# Fitting a Minibinder to a DUF4439 Domain

A lone tyrosine stands out on one face of this DUF4439 domain-containing protein from Actinomycetota. It is the site's only aromatic residue, set among helices rich in leucine and isoleucine and flanked by charges. Our binder is a 72-residue pair of helices joined by a loop.

Target: MTTSPSPTVEIGLSEEVISKINMAVEGENAAVWAFGYLLSFIPDENKDYAFSVFNLHRDNRDRLRLILRDLGLTPPRPKEVYEVPIVVKDMVTAYELASLVENRLIGIYIQLYAIENKSERSETLQYALDGAIRILEFKQTPIALPGSIS

Starting binder: MKIKKLMKRLYKIAELQEGINRELEEEAKKKLSKEEKREFKESLEKELEEIAIETKEENEEFLKEEDEEEEE

Co-folded model of the target and the binder:
């Protein structure tokens, strides 16, 4: 986060904010799982971007977990397996899952952004905006048809 | 009144996300350059900031009250 909570009296977060941060950790847990899963369907020569997004979600998860731990709270643990609403069998369907995951996270971050105080909003805003850009990247990638050029 | 305010906020957020989803579908068809993606991101940023402005006084008043109530 670009702005830390006040170091000694950070008990001021509302229950609603804490609830949404928990949802964001759960969403990032699911994203880390989903990206680890979908990466196996992307050929190595096309994998760089999706791999960087996988690592980005690991980093976002860890930052959010730290917020909860600094408050004395236990972050939600990841599930061992998640229900996948899309049949992933190739790069096209892998990117469809990636877009779905990013879209769900954007909704969570917008909800959090709407209830955070000003000192916390800048990082949450960037999570939502960057997620929207990642969806564009996944939808615009010229992998929908082999040999296609966009 | 908290529940009623929360429902209005959630409705606004749902409308915003629907709009963002429509914009994403349209912009994806255009195969944007790097600079055009940056401009799109800035446009979304303004939309999100407008939502924050609309809820600013209510949100700040609610959070200020909780901050002043410090536990213990």
């Amino acid at each position: 986060m670009t702005t830390s909570p006040s170091p000694t009296v950070e008990i001021g977060l509302s229950e609603e904010v804490i609830s949404k941060i928990n949802m964001a950790v759960e969403g990032e847990n699911a994203a880390v799982w989903a990206f680890g899963y979908l990466l196996s369907f992307i050929p190595d020569e096309n994998k760089d971007y999706a791999f960087s997004v996988f690592n980005l979600h690991r980093d976002n998860r860890d930052r959010l977990r730290l917020i909860l731990r600094d408050l004395g709270l236990t972050p939600p643990r990841p599930k061992e397996v998640y229900e996948v609403p899309i049949v992933v069998k190739d790069m096209v369907t892998a990117y469809e899952l990636a877009s779905l995951v990013e879209n769900r996270l954007i909704g969570i971050y917008i909800q959090l952004y709407a209830i955070e105080n000003k000192s916390e909003r800048s990082e949450t805003l960037q999570y939502a905006l960057d997620g929207a850009i990642r969806i564009l990247e996944f939808k615009q990638t010229p992998i929908a048809l082999p040999g296609s050029i966009s | 009144m908290k529940i009623k305010k929360l429902m209005k906020r959630l409705y606004k957020i749902a409308e915003l996300q629907e709009g963002i989803n429509r914009e994403l579908e349209e912009e994806a068809k255009k195969k944007l350059s790097k600079e055009e993606k940056r401009e799109f991101k800035e446009s979304l940023e303004k939309e999100l900031e407008e939502i924050a402005i609309e809820t600013k006084e209510e949100n700040e008043e609610f959070l200020k009250e909780e901050d002043e109530e410090e536990e213990e």

The structures and outcomes here are all computed rather than measured, so real binding may differ. Each variant is built on the best design so far, the baseline, and compared with it. Substitutions always belong to the binder.

## 1. L6K, L48W, A52E

When you put L6K, L48W and A52E into the binder, predicted affinity falls. In the baseline, L48 rests against the target's I110, L125 and L129, A52 meets its tyrosine, Y113, and L6 grazes its E16. The variant has no reliable pose, but a bulky tryptophan and a charged glutamate may crowd this greasy patch.

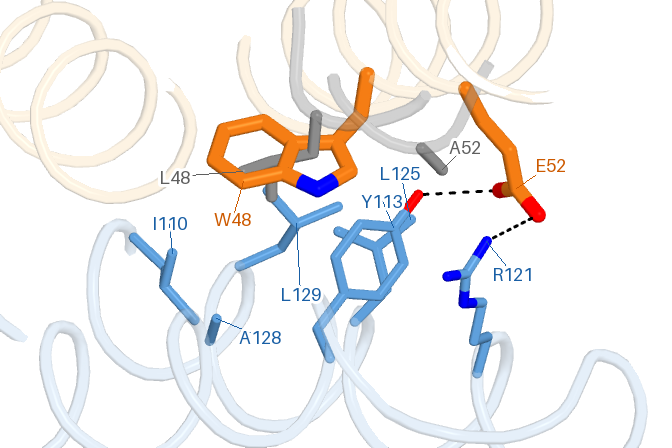
L48W and A52E near target I110, Y113, L125 and L129, with old side chains gray, new ones orange and target residues blue. In every panel, a dashed line is a polar contact in that particular model; only those that persist from model to model count as bonds in the text.

## 2. L32N, K41R, L63F

The L32N, K41R, L63F variant is modelled as a severely compromised binder, with no dependable placement. Only K41 has a major interface role beforehand: it lies across target L129 and I133, hydrogen-bonds to Q126 and forms a salt bridge with D130. Arginine keeps the charge, though its broader tip may fit poorly.

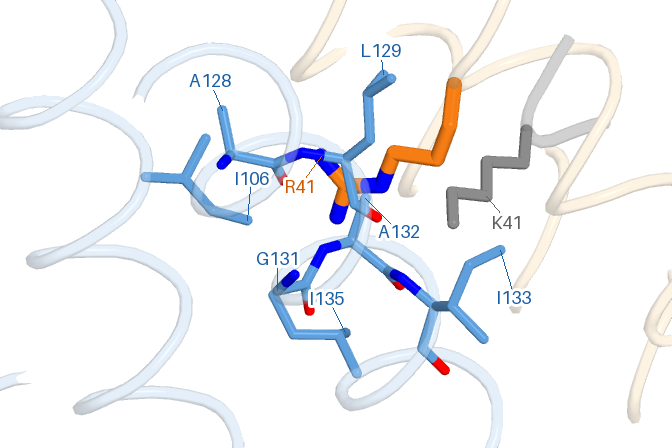
K41R overlaid on the baseline pose, near target L129, A132 and I133.

## 3. L6F, L10I, K31I

L6F, L10I and K31I come out strongly unfavorable in the prediction, and the pose becomes uncertain. The original residues only brush the target, at E16, Q111 and Q140 respectively. Such faint contacts do not explain the size of the drop.

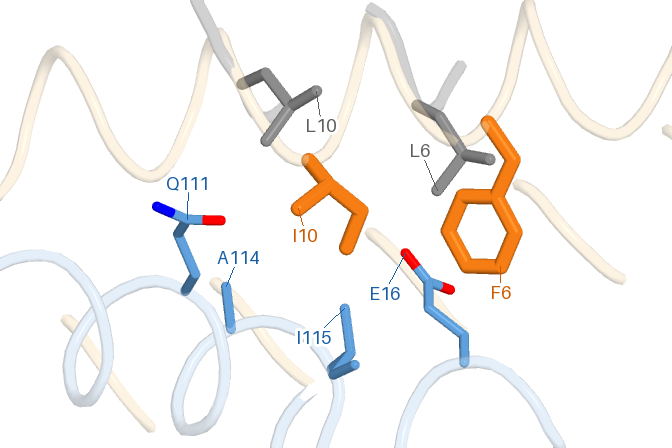
L6F and L10I overlaid on the baseline pose, near target E16, Q111 and I115.

## 4. Q17N, I20L, D67S

With Q17N, I20L and D67S, expected affinity worsens. Binder Q17 hydrogen-bonds to target N103, including its backbone, while I20 skims I110 and D67 has no lasting contact. Asparagine is one carbon shorter and might not reach, but there is no trustworthy pose to check.

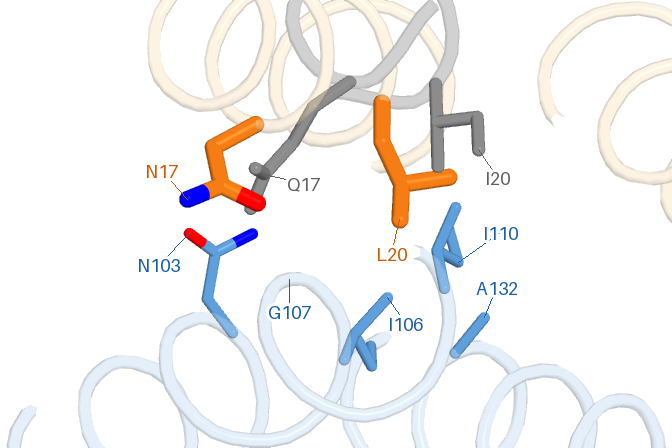
Q17N and I20L near target N103, I106, G107 and I110.

## 5. R9H, A28R, K37L

In the R9H, A28R, K37L variant, predicted recognition is far poorer than in the baseline, and no convincing pose emerges. The substitutions remove the binder's side of two salt bridges, R9 to target E16 and K37 to target E137. They also put a long, positive arginine where alanine sat against the target's positive K139. Any of these could contribute.

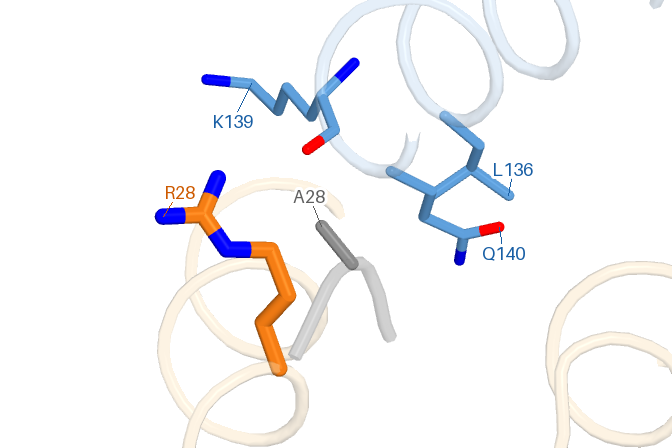
A28R overlaid on the baseline pose, near target L136, K139 and Q140.

## 6. R9K, L24I, L48I

Put in R9K, L24I and L48I, and predicted affinity rises. I24 keeps target A132 and I135 while trading L136 for K139. I48 keeps I110 and L125 while trading L129 for Y113. Elsewhere, binder E49 gains a hydrogen bond to Y113, K30 gains a backbone hydrogen bond to Q140, and E25 settles against K139.

K9 loses the salt bridge to target E16 in this model and only skims I115. Isoleucine is leucine's size but branches nearer the backbone, so a subtly better fit may outweigh that loss. All three substitutions enter the baseline.

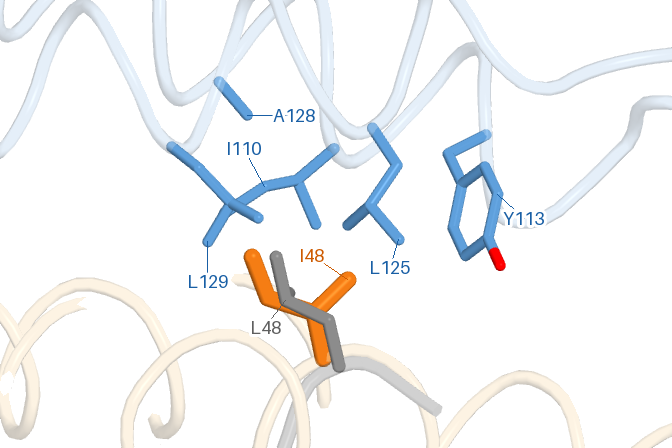
L48I among target I110, Y113, L125 and L129.

## 7. L16Y, K31M

The L16Y, K31M variant is predicted to be a much weaker binder and has no well-defined pose. Baseline L16 leans on target I110, where a larger ring with a polar hydroxyl may be awkward. The loop residue K31 only grazes target Q140 and P142.

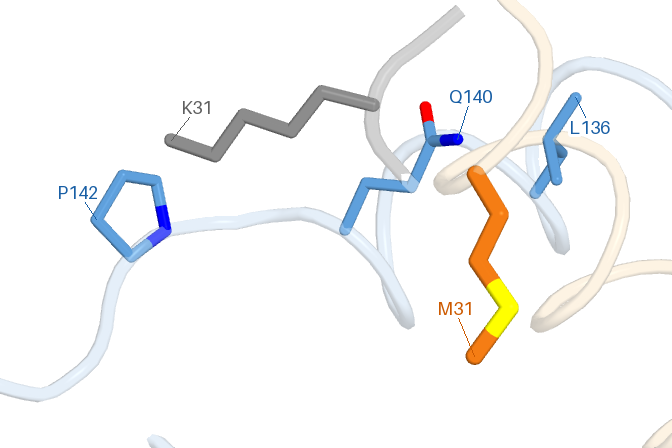
K31M overlaid on the baseline pose, near target L136, Q140 and P142.

## 8. L6H, K56R

The computed effect of L6H and K56R is favorable. H6 brushes target E16, where leucine had no persistent contact, and R56 brushes N117 as well as the K118 that lysine already reached. These touches are too light to explain the gain. Both substitutions carry forward.

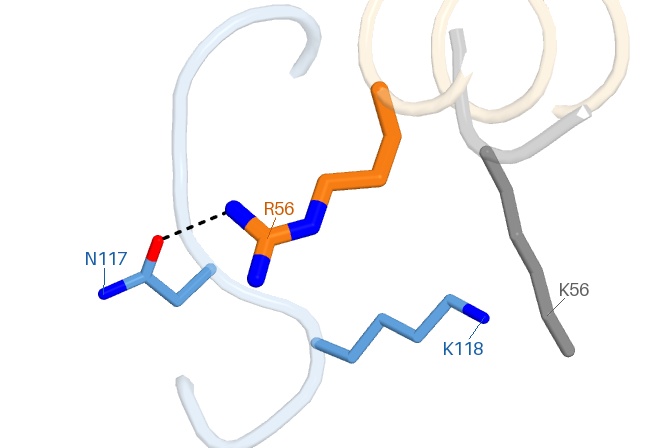
K56R beside target N117 and K118.

## 9. K41L, E45L, E66Y

After K41L, E45L and E66Y, expected affinity drops sharply and the binder has no reliable placement. Baseline K41 and E45 together cover target L125, L129 and I133, while E66 makes no regular contact. Leucine might seem suited to that surface, but lysine and glutamate already offer carbon stems for packing, with tips that tolerate water. K41L also gives up the salt bridge to target D130.

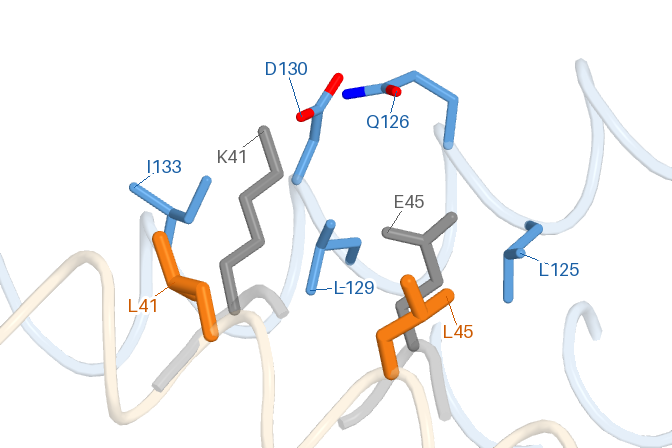
K41L and E45L near target L125, L129, D130 and I133.

## 10. E25N, E49Q

With E25N and E49Q, modelled recognition is poorer than in the baseline. N25 makes a hydrogen bond to target K139 in place of glutamate's salt bridge and packing. Q49 still lies against Y113 and adds L125, but loses the hydrogen bond to the tyrosine. Neutral amides appear to serve less well than carboxylates at one or both positions.

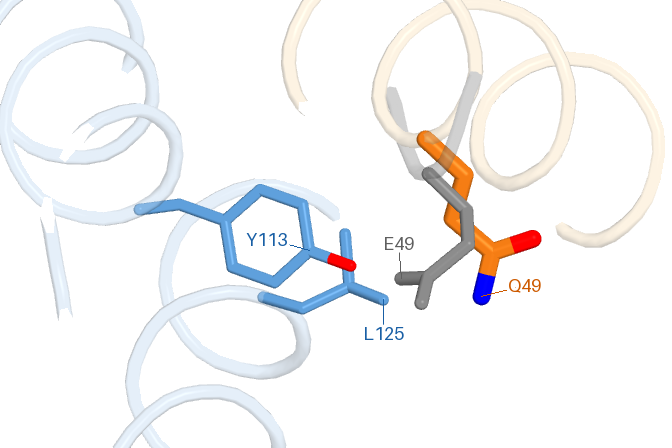
E49Q beside target Y113 and L125.

## 11. K5Y, Q17M, N59R

When you introduce K5Y, Q17M and N59R, predicted affinity climbs. M17 exchanges glutamine's hydrogen bond to the target's N103 backbone for packing on I106 and G107, where glycine's lack of a side chain plausibly leaves room for a flexible methionine.

N59 had no stable partner, but R59 hydrogen-bonds to target S14, pairs with E16 and lies against I115. Y5 adds light touches on E16 and I115. Positions 17 and 59 offer the likeliest explanations, though neither is tested alone. All three join the baseline.

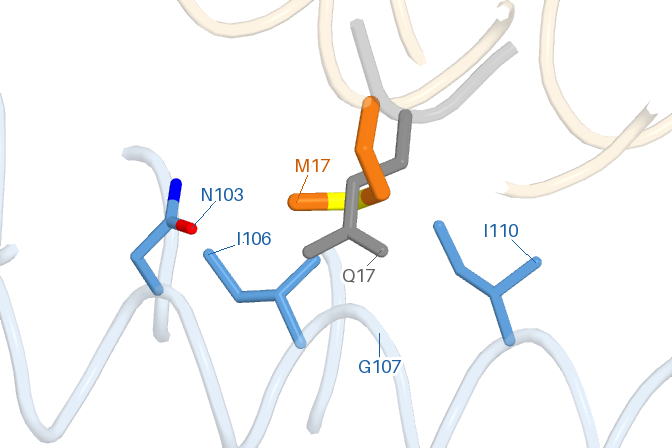
Q17M near target N103, I106, G107 and I110.

## 12. A28S, L63E

The A28S, L63E variant behaves as a weaker binder in the model. S28 rests on target K139 just as alanine did, and position 63 has no consistent contact either way. However, binder R59 loses its salt bridge to target E16. The new glutamate, one helical turn away, might compete for that arginine.

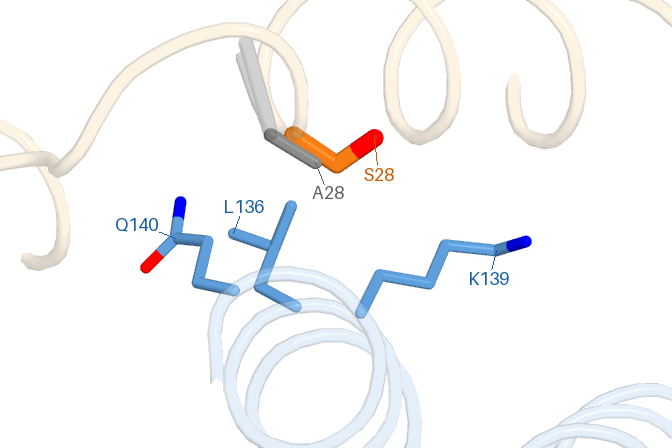
A28S beside target L136, K139 and Q140.

## 13. I13V, L32S, E60K

I13V, L32S and E60K have essentially no predicted effect. Valine keeps isoleucine's contacts with target I110 and Q111. S32 turns a glancing touch on Q140 into a hydrogen bond, binder E27 now meets L136, and position 60 stays out of contact. The extra contacts bring no net gain, so the baseline stands.

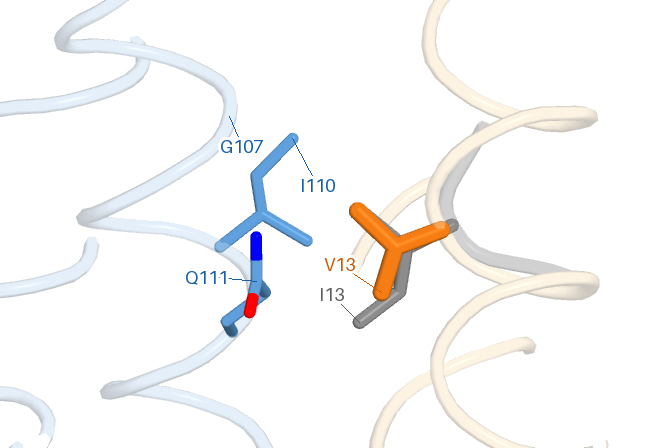
I13V near target G107, I110 and Q111.

## 14. K31P, E45Q, E66I

With K31P, E45Q and E66I, computed affinity worsens greatly, leaving no credible pose. Baseline E45 lies on target L125 and L129, which the similarly shaped glutamine could in principle do too. K31 and E66 contribute little or no contact, but proline restricts the backbone and might distort the binder's loop.

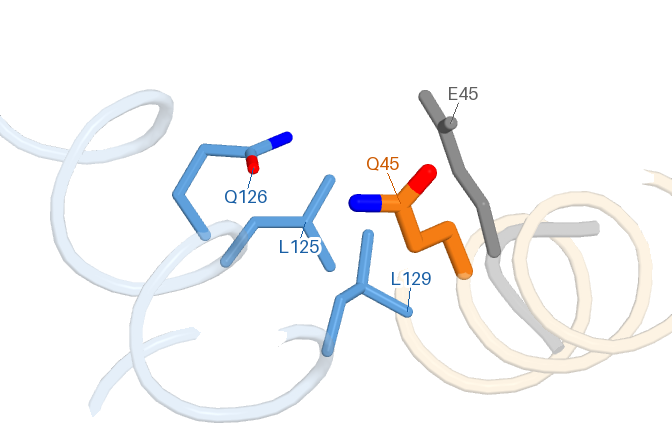
E45Q overlaid on the baseline pose, near target L125, Q126 and L129.

## 15. A28S, K31P, E66I

In the A28S, K31P, E66I variant, predicted recognition is far below the baseline's, again without a dependable pose. E45 is intact this time, and serine at 28 has already proved able to sit against target K139. Suspicion falls on the shared K31P and E66I, which these variants cannot separate.

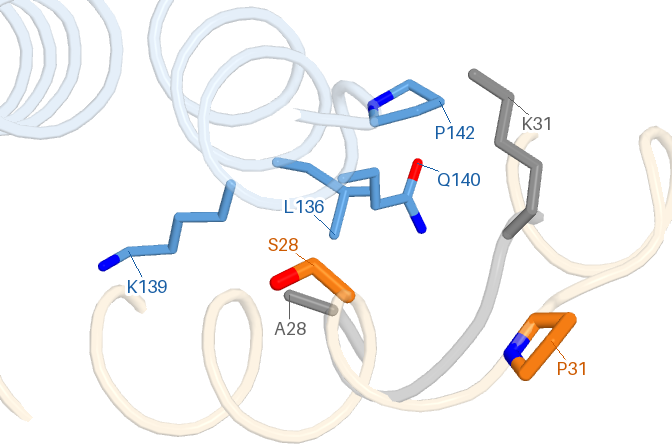
A28S and K31P overlaid on the baseline pose, near target K139, Q140 and P142.

## 16. M17F, I24T, K37R

Put in M17F, I24T and K37R, and expected affinity plunges, with no clear docking position. A rigid ring may not fit where M17 meets target I106 and G107. Threonine is smaller and more polar than I24, which in this baseline spans A132, I135, L136 and K139. Arginine keeps K37's charge but could disturb its contacts with I133 and E137.

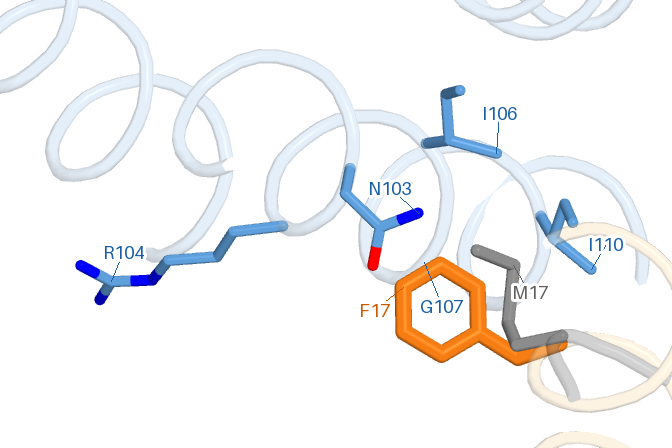
M17F near target N103, I106, G107 and I110.

## 17. L10D, A28S

The L10D, A28S variant is modelled as roughly equivalent to the baseline, which stays in place. D10 drops a faint contact with target Q111, S28 stays against K139, and binder K9 comes near the like-charged target K20. Serine therefore looks tolerable at 28, pointing toward L63E as the trouble in variant 12.

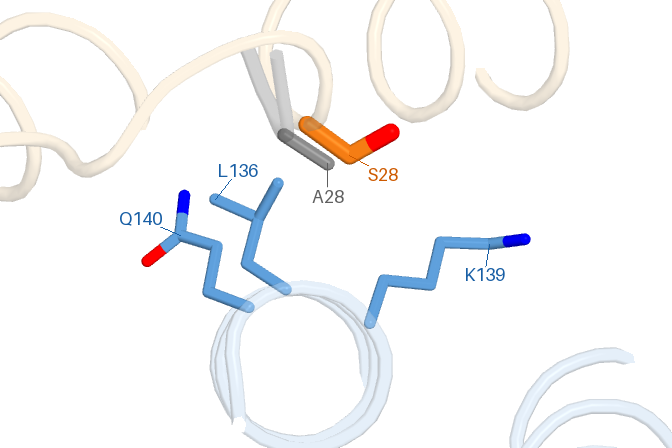
A28S near target L136, K139 and Q140.

## 18. F40L, R59N

F40L and R59N are predicted to be unfavorable. Phenylalanine packs against target L136, whereas the smaller leucine only skims it and I133, although binder K37 now reaches L136. Returning to N59 removes the contacts with target S14, E16 and I115. Either loss could account for the decline.

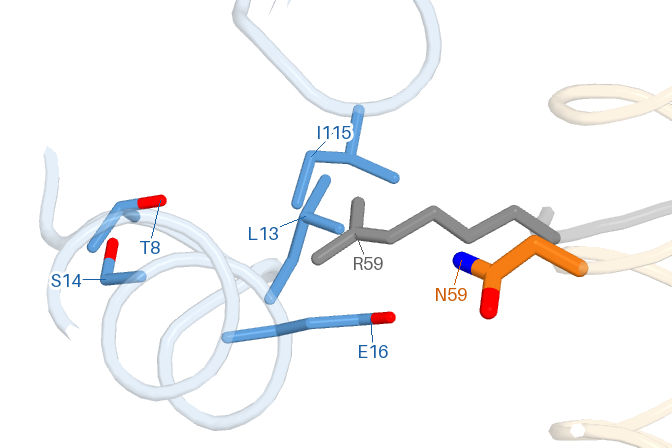
R59N near target S14, E16 and I115.

## The final design

Variant 11 is the overall best, with a confidently modelled interface and much better predicted binding than the start. It carries K5Y, L6H, R9K, Q17M, L24I, L48I, K56R and N59R.

Final binder: MKIKYHMKKLYKIAELMEGINREIEEEAKKKLSKEEKREFKESLEKEIEEIAIETREEREEFLKEEDEEEEE

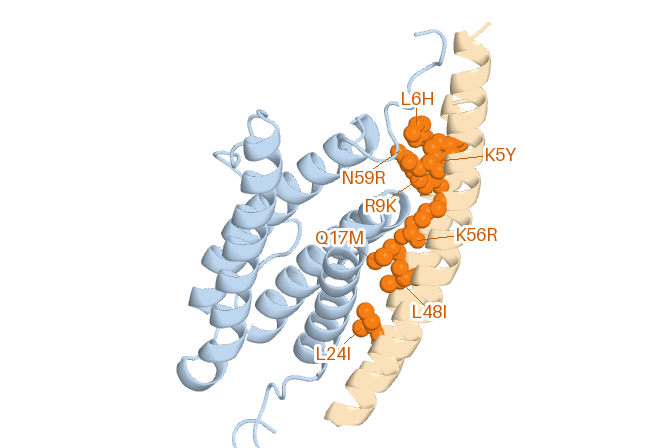
The final complex, with the target pale blue, the binder pale orange and side chains that differ from the start as orange spheres.

## What this target wants

The predictions favor a core of medium-sized nonpolar side chains. On the binder's first helix, I13 (or valine) and L16 cover target I110, M17 lies over I106 and G107, and I24 meets A132, I135 and L136. On the second, F40 covers L136, while I48 and a small A52 flank Y113. In the final model that tyrosine also hydrogen-bonds to binder E49 and, through its backbone, to R56.

Around this core, the models favor long side chains with complementary charges: binder K9 and R59 for target E16, K41 for D130, K37 for E137, and E25 for K139. Binder N21 supplies a hydrogen bond to N103, E45 lays its stem across L125 and L129, and position 28 suits something small.

Since substitutions always come in groups, the cautions are inferences. The predictions argue against new aromatic bulk at 16, 17 or 48, stripping the charged partners, and adding an acid at 63. They also favor leaving the loop's K31 alone: it has little contact with the target, yet every variant that replaces it fares much worse.